Reading a nanobody interface on an ArsR/SmtB transcription factor

The starting design is a nanobody modelled against an ArsR/SmtB family transcription factor from Paenibacillus.

Target: MRTLFHPKIEDIQLTMVFHALSDPTRLDMVRGMLLDPLFNCSARYPNIPKSTRSHHLRILRESGLVLVEPVGTSQSVSIRREELDSRFPGLLDTITNTINPI

Starting nanobody: QVQLVESGGRLVQTGGSLRLSCAASGDTEQIYAMGWFRQAPGKEREFVAAIIRNSDFAYYADSVAGRFTISRDNAKNTVALQMNSLKPEDTAIYYCAAQERSPSGNKYGYWGQGTQVTVSS

In silico complex, binder last:
Amino acid sequence: MRTLFHPKIEDIQLTMVFHALSDPTRLDMVRGMLLDPLFNCSARYPNIPKSTRSHHLRILRESGLVLVEPVGTSQSVSIRREELDSRFPGLLDTITNTINPI
Amino acid sequence: QVQLVESGGRLVQTGGSLRLSCAASGDTEQIYAMGWFRQAPGKEREFVAAIIRNSDFAYYADSVAGRFTISRDNAKNTVALQMNSLKPEDTAIYYCAAQERSPSGNKYGYWGQGTQVTVSS
């Protein structure tokens, strides 16, 4: 079977990226995928139903933020870092640049 | 090339505290994030915590959230892991690791030799 749909870098729309990031769970997913190479949605969000976790991951994938690849019988998820840094300089840094209020 | 050297691992009692340190040297300008992994005997290596080099953003595994705090000192190219409320299941070899900003996403390409933490009951 074919690989899952991922938009080409030139087709990634900033509005779709912001839509994908407008949910607290999806924002946490992106942050975890940037820093934890063993990131696992079911382990991280055990109280979120599987269909909901899959929906979140699809939104992230179809926005161009996330690459989902088969690895044996499971999947690898990662951020399309180089492509996003090229197309939207500073976006990923903003996602992880949090200043705590007093 | 980046070299990482951990220190601070030792034996502590349950409920105790311990601070690990990791110093980075070499071509440290290319480091995106530094973090800690651990491996207990007979278990797979697991993620503990990481911090982005040029940010206050830190990310923690659920098993250590609220008990461990990662911090950085970019002037000295070091990260530290403050471990509080230690449990016997925290017993492991702790590895410092560094992630470059890389096309491969979130892979950690540089690793220290590890430092042993043992939490007695």
């Amino acid at each position: 079977m074919r690989t899952l749909f991922h938009p080409k870098i030139e087709d990634i729309q900033l509005t779709m990226v912001f839509h994908a990031l407008s949910d607290p769970t999806r924002l946490d997913m992106v942050r975890g995928m940037l820093l934890d190479p063993l990131f696992n949605c079911s382990a991280r969000y055990p109280n979120i139903p599987k269909s909901t976790r899959s929906h979140h991951l699809r939104i992230l994938r179809e926005s161009g933020l996330v690459l989902v690849e088969p690895v044996g019988t499971s999947q690898s998820v990662s951020i399309r870092r180089e492509e996003l840094d090229s197309r939207f300089p500073g976006l990923l840094d903003t996602i992880t640049n949090t200043i705590n209020p007093i | 090339q980046v070299q990482l050297v951990e220190s601070g691992g030792r034996l502590v009692q349950t409920g105790g505290s311990l601070r690990l340190s990791c110093a980075a040297s070499g071509d440290t300008e290319q480091i995106y994030a530094m973090g800690w992994f651990r491996q207990a005997p007979g278990k797979e290596r697991e993620f503990v915590a990481a911090i982005i080099r040029n940010s206050d953003f830190a990310y923690y595994a659920d098993s250590v959230a609220g008990r461990f705090t990662i911090s950085r000192d970019n002037a000295k190219n070091t990260v530290a892991l403050q471990m509080n409320s230690l449990k016997p299941e925290d017993t492991a070899i702790y590895y410092c690791a560094a992630q470059e900003r890389s096309p491969s996403g979130n892979k950690y390409g540089y690793w220290g030799q590890g430092t042993q933490v043992t939490v007695s009951s």

Numbering is sequential along each chain rather than by an antibody scheme. All structures and binding effects here come from computation, with nothing measured.

In CDR2, the binder's I52, F57 and Y59 gather around target L35, while framework D62 forms a salt bridge with target R44. In CDR3, Q99, N106 and Y108 hydrogen-bond to the target backbone from M33 to D36, and R101 pairs with target D85 and D93. Each variant is compared with the template, the best design so far.

What does Y59S do, given that this CDR2 tyrosine lies against target R31, G32, L35 and R44 and hydrogen-bonds to R44? Predicted binding is essentially unchanged, and the template stays. Serine loses G32 but keeps the R44 bond, while the binder's F47 picks up L35, which may offset the missing ring.

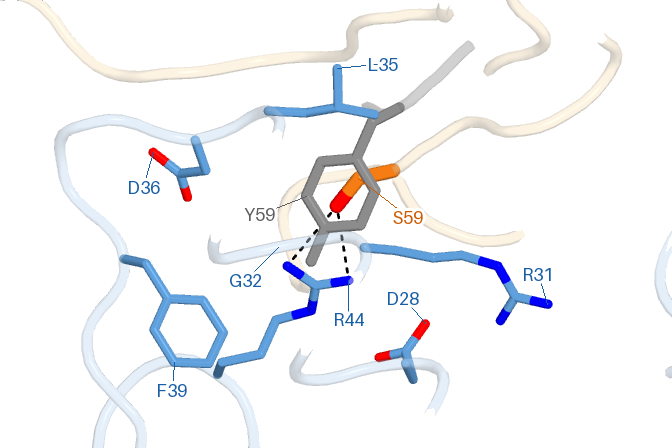
Y59S near target R31, L35 and R44, with the old side chain gray, the new one orange and target residues blue. Here and below, any dashes link polar atoms that lie close in one sampled model; a bond that most other predictions lack is treated as absent in the text.

How does P103S fare, replacing a CDR3 proline that rests on target E82? It is predicted to boost binding and joins the template. Serine has no lasting target contact, but the binder's Y108 now leans on L35. Removing the rigid proline may let the loop settle better.

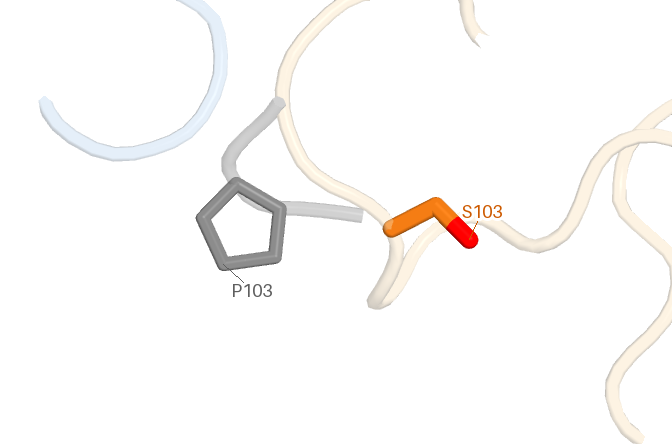
P103S, with the old binder laid onto the new pose and no target residue close enough to draw.

What follows from Y32F/I52S/Y59F, where CDR1's Y32 touches target R81, I52 contacts L35 and T96, and Y59 bonds to R44? The predicted effect is negative. F32 adds target D93 and F59 reaches D36 and F39, but S52 only grazes T96. The binder's A50 loses L35, and R101 loses its bridge to D85. Thinner cover over L35 may contribute, though the edits cannot be separated here.

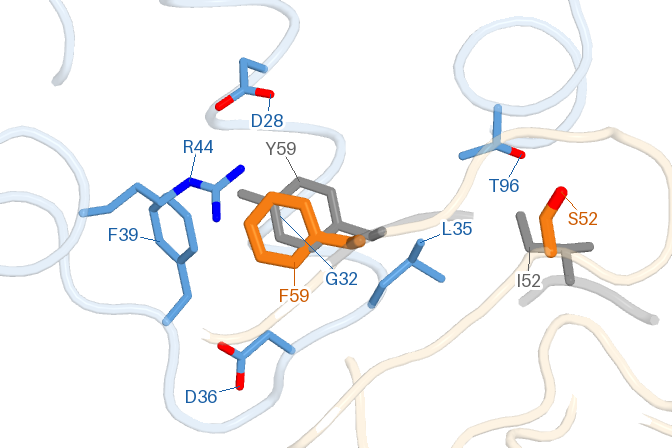
Y59F and I52S with target L35, F39, R44 and T96.

What about Y32F/D56A/Y59F, which keeps I52 and instead trims a CDR2 aspartate lying against target T98? This variant is computed to be unfavorable. F32 stays on target R81, A56 meets N100, and F59 spreads onto D36 and F39 without bonding to R44. Both tyrosines lose their hydroxyls, but no single edit can be blamed.

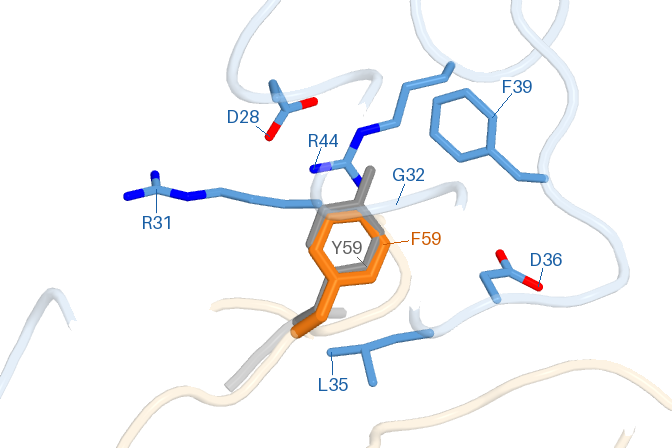
Y59F among target R31, L35, D36, F39 and R44.

What does I52S do alone, shrinking the side chain that contacts target L35 and T96? It is predicted to diminish binding sharply. Serine just brushes T96, and the binder's A50 and Y108 also lose L35. New contacts around target T96 to T98 apparently cannot replace that hydrophobic packing in this template.

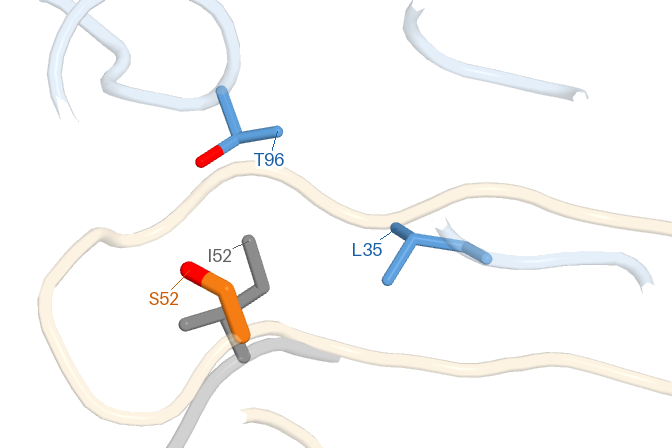
I52S beside target L35 and T96.

How does M34T/I52S/D56A compare, adding edits at CDR1's M34, which has no stable target contact, and at D56, next to target T98? The predicted effect is strongly negative. T34 remains out of contact, A56 touches target N97 and T98, and S52 hydrogen-bonds to N97 and the T96 backbone. These bonds may not repay the loss of isoleucine on L35, although the other edits could matter too.

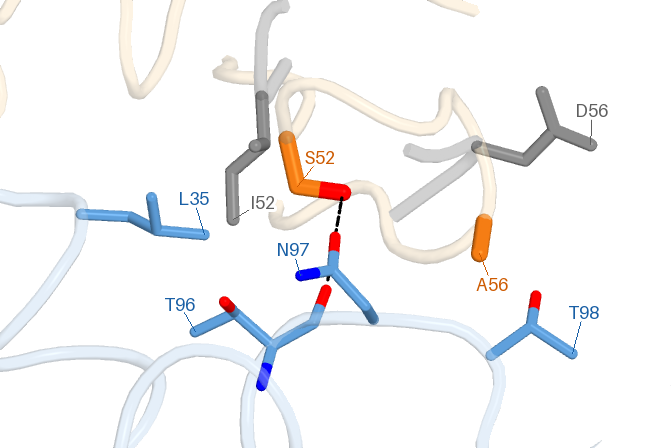
I52S and D56A with target L35, T96, N97 and T98.

What happens with N106I, at a CDR3 asparagine that bonds to the backbone of target M33 and D36 and touches M33, L34 and P37? The edit is computed to be highly unfavorable. Isoleucine keeps the packing but cannot make the side-chain hydrogen bonds, and neighboring G105 loses its bond to target R81. The asparagine's amide probably anchors the loop.

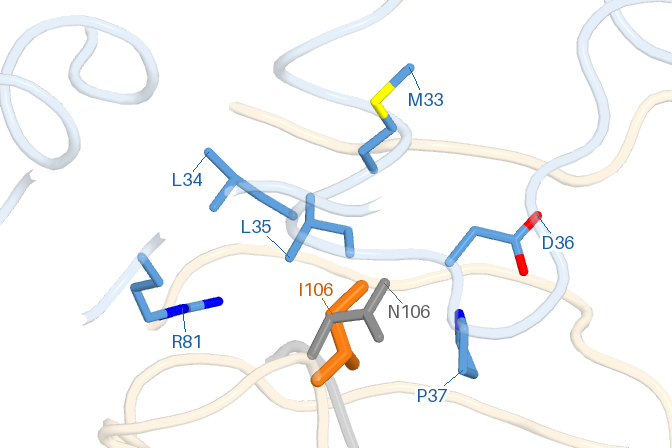
N106I beside target M33, L34, D36 and P37.

Consider F57I/Q99Y/Y108L: what happens when F57, on target R31, L35 and T96, changes along with Q99, bonded to L34 and R81, and Y108, bonded to L35? Predicted binding drops steeply. No reliable pose emerges, so new contacts cannot be read. Disturbing the CDR3 hydrogen bonds is one plausible cause.

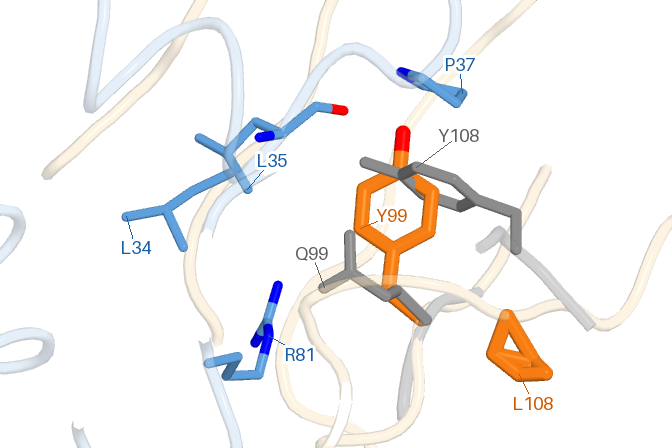
Q99Y and Y108L laid onto the earlier design's pose, near target L34, L35, P37 and R81.

What does F57H/Y59Q/R101P bring, replacing the CDR2 rings on target L35 and the arginine that pairs with D85 and D93 near R81? Its predicted effect is heavily negative, and the binder's placement becomes uncertain. More polar CDR2 side chains, the lost charge or a proline-constrained CDR3 could each contribute.

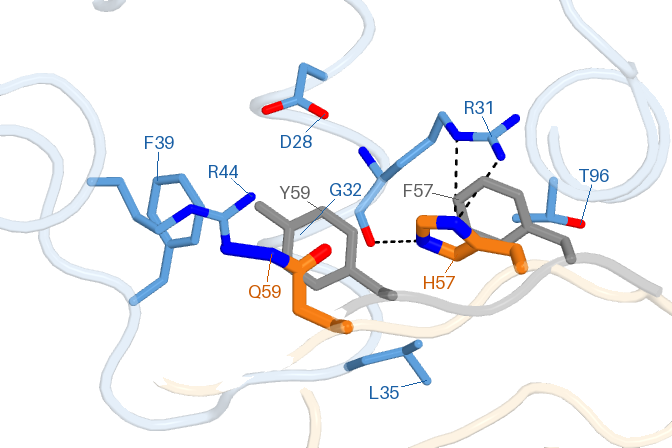
Y59Q and F57H with target R31, L35, R44 and T96.

How does S55T/R101E/Y108W turn out, given that S55 bonds to the target T96 backbone, R101 faces D85 and D93, and Y108 lies on L35 and P37? It is predicted to diminish binding greatly, with no dependable pose. Glutamate might be repelled by the target's aspartates, and tryptophan might fit poorly, but neither is tested alone.

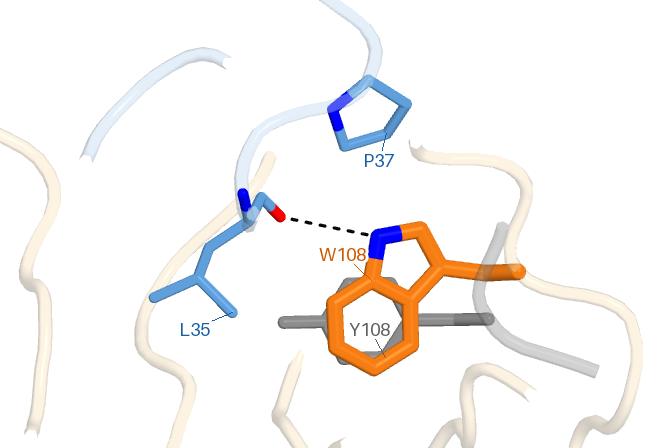
Y108W beside target L35 and P37.

What does Y32F do by itself, removing the hydroxyl from the ring on target R81? The edit is computed to be unfavorable. Phenylalanine still rests on R81, so the contacts do not explain the decline. It may account for part of the losses in the earlier variants containing it.

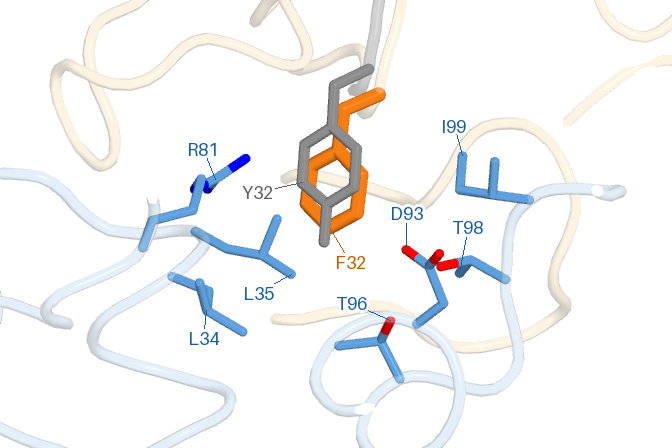
Y32F near target R81, D93 and T96.

What comes of S55R/F57D/N106R, which puts charges where S55 bonds to target T96, F57 covers R31, L35 and T96, and N106 bonds to M33 and D36? The predicted effect is severely negative, and the model cannot place the binder with confidence. Losing the asparagine fits the N106I result, though charge beside target L35 could also be costly.

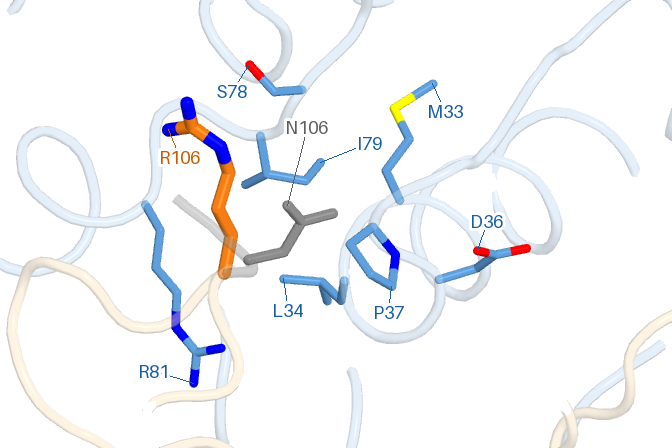
N106R near target M33, L34, D36 and P37.

How does N54S/F57G/Y59F fare, combining a CDR2 asparagine without steady contacts and the rings that flank target L35? It is predicted to boost binding, and all its edits enter the template. S54 bonds to target D93, G57 only skims the surface, and F59 extends onto D36 and F39. The backbones of binder E100 and R101 now bond to target R81, while R101's salt bridges and S55's bond to T96 disappear. The interface seems to have resettled, with no edit earning sole credit.

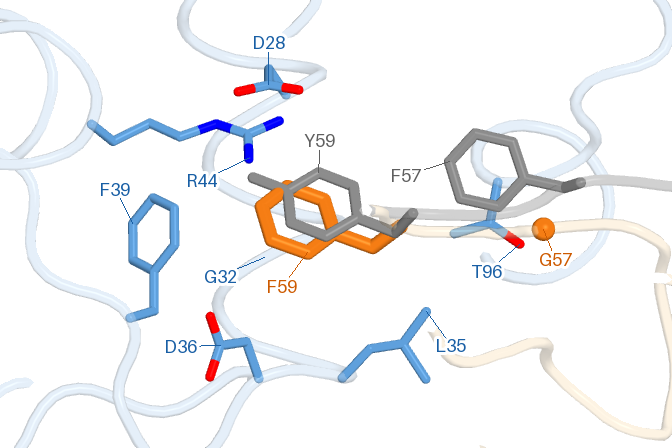
Y59F and F57G with target L35, D36, F39, R44 and T96.

What does I52S do in this template, where isoleucine still touches target L35 and T96? The predicted effect is neutral, and the edit is not kept. S52 bonds to target N97 and the T96 backbone, and the binder's Y32 bonds to L92 and T96. However, F47 and A50 lose L35, and S54 loses D93. With glycine at 57, CDR2 may accommodate serine better, so that gains and losses balance.

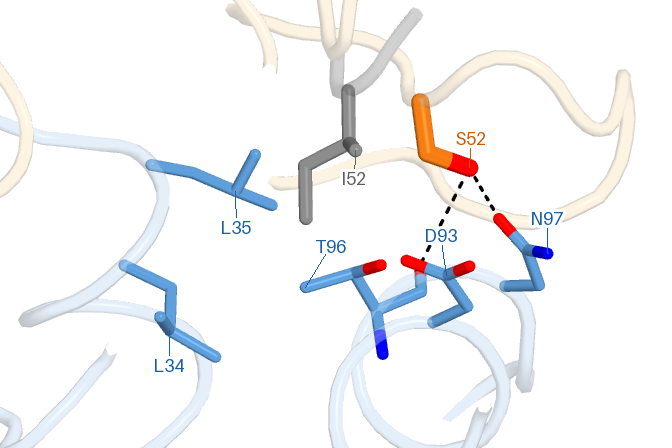
I52S near target L35, T96 and N97.

And Y32F/I52S/D56A, with Y32 on target R81, I52 on L35 and T96, and the D56 backbone bonded to T98? The combination is computed to be favorable and becomes the template. F32 nestles against target R81, L92, D93 and T96, S52 bonds to T96 and N97, and A56 makes only glancing contact. The binder's A58 and G105 backbones bond to target R31 and R81, and R101 regains its bridge to D93, although S54 and E100 lose their bonds. Since Y32F and I52S never helped alone, the gain probably depends on the combination and the remodelled CDR2.

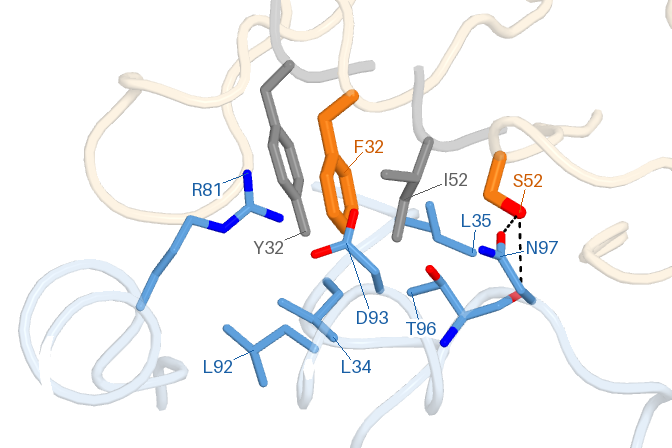
Y32F and I52S with target R81, L92, D93, T96 and N97.

What is the effect of S54P, at a serine now resting on target N97? It is predicted to diminish binding and is left out. Proline holds no steady contact, F32 loses target D93, and S52 trades its packing on T96 for another hydrogen bond. A stiffer backbone may shift the CDR2 turn.

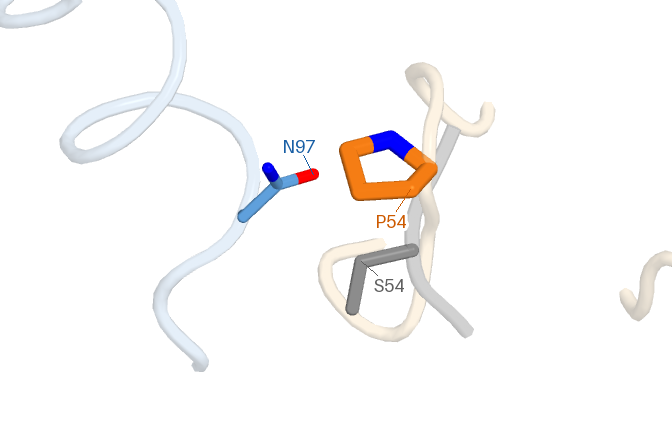
S54P near target N97, with the old binder laid onto the new pose.

The best design overall carries Y32F/I52S/N54S/D56A/F57G/Y59F/P103S. It has a confidently modelled interface and is predicted to bind far better than the start.

Final nanobody: QVQLVESGGRLVQTGGSLRLSCAASGDTEQIFAMGWFRQAPGKEREFVAAISRSSAGAFYADSVAGRFTISRDNAKNTVALQMNSLKPEDTAIYYCAAQERSSSGNKYGYWGQGTQVTVSS

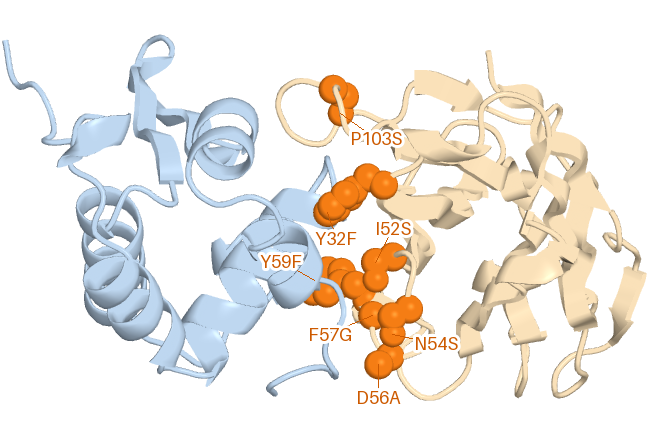
The final complex, with the target pale blue, the binder pale orange and side chains that differ from the start as orange spheres.

The predictions favor a binder that covers target L35 and P37 while hydrogen-bonding to the backbone from M33 to D36. Binder N106 has the clearest support as a polar anchor. Q99 and Y108 bond to the same stretch, though they were changed only in groups. In the best design, F37, A50 and F59 supply nonpolar packing, D62 pairs with target R44, and R101 pairs with D93. Position 59 also tolerates serine in the starting design.

Toward target T96 and N97, the models prefer small CDR2 residues together: S52, S54, A56 and G57, with F32 against the L92 to T96 helix. Serine also outperforms proline at 103. They disfavor isoleucine at 106, proline at 54, and either I52S or Y32F alone while F57 and Y59 remain. Grouped edits that remove R101 or replace Y108 are also poor prospects.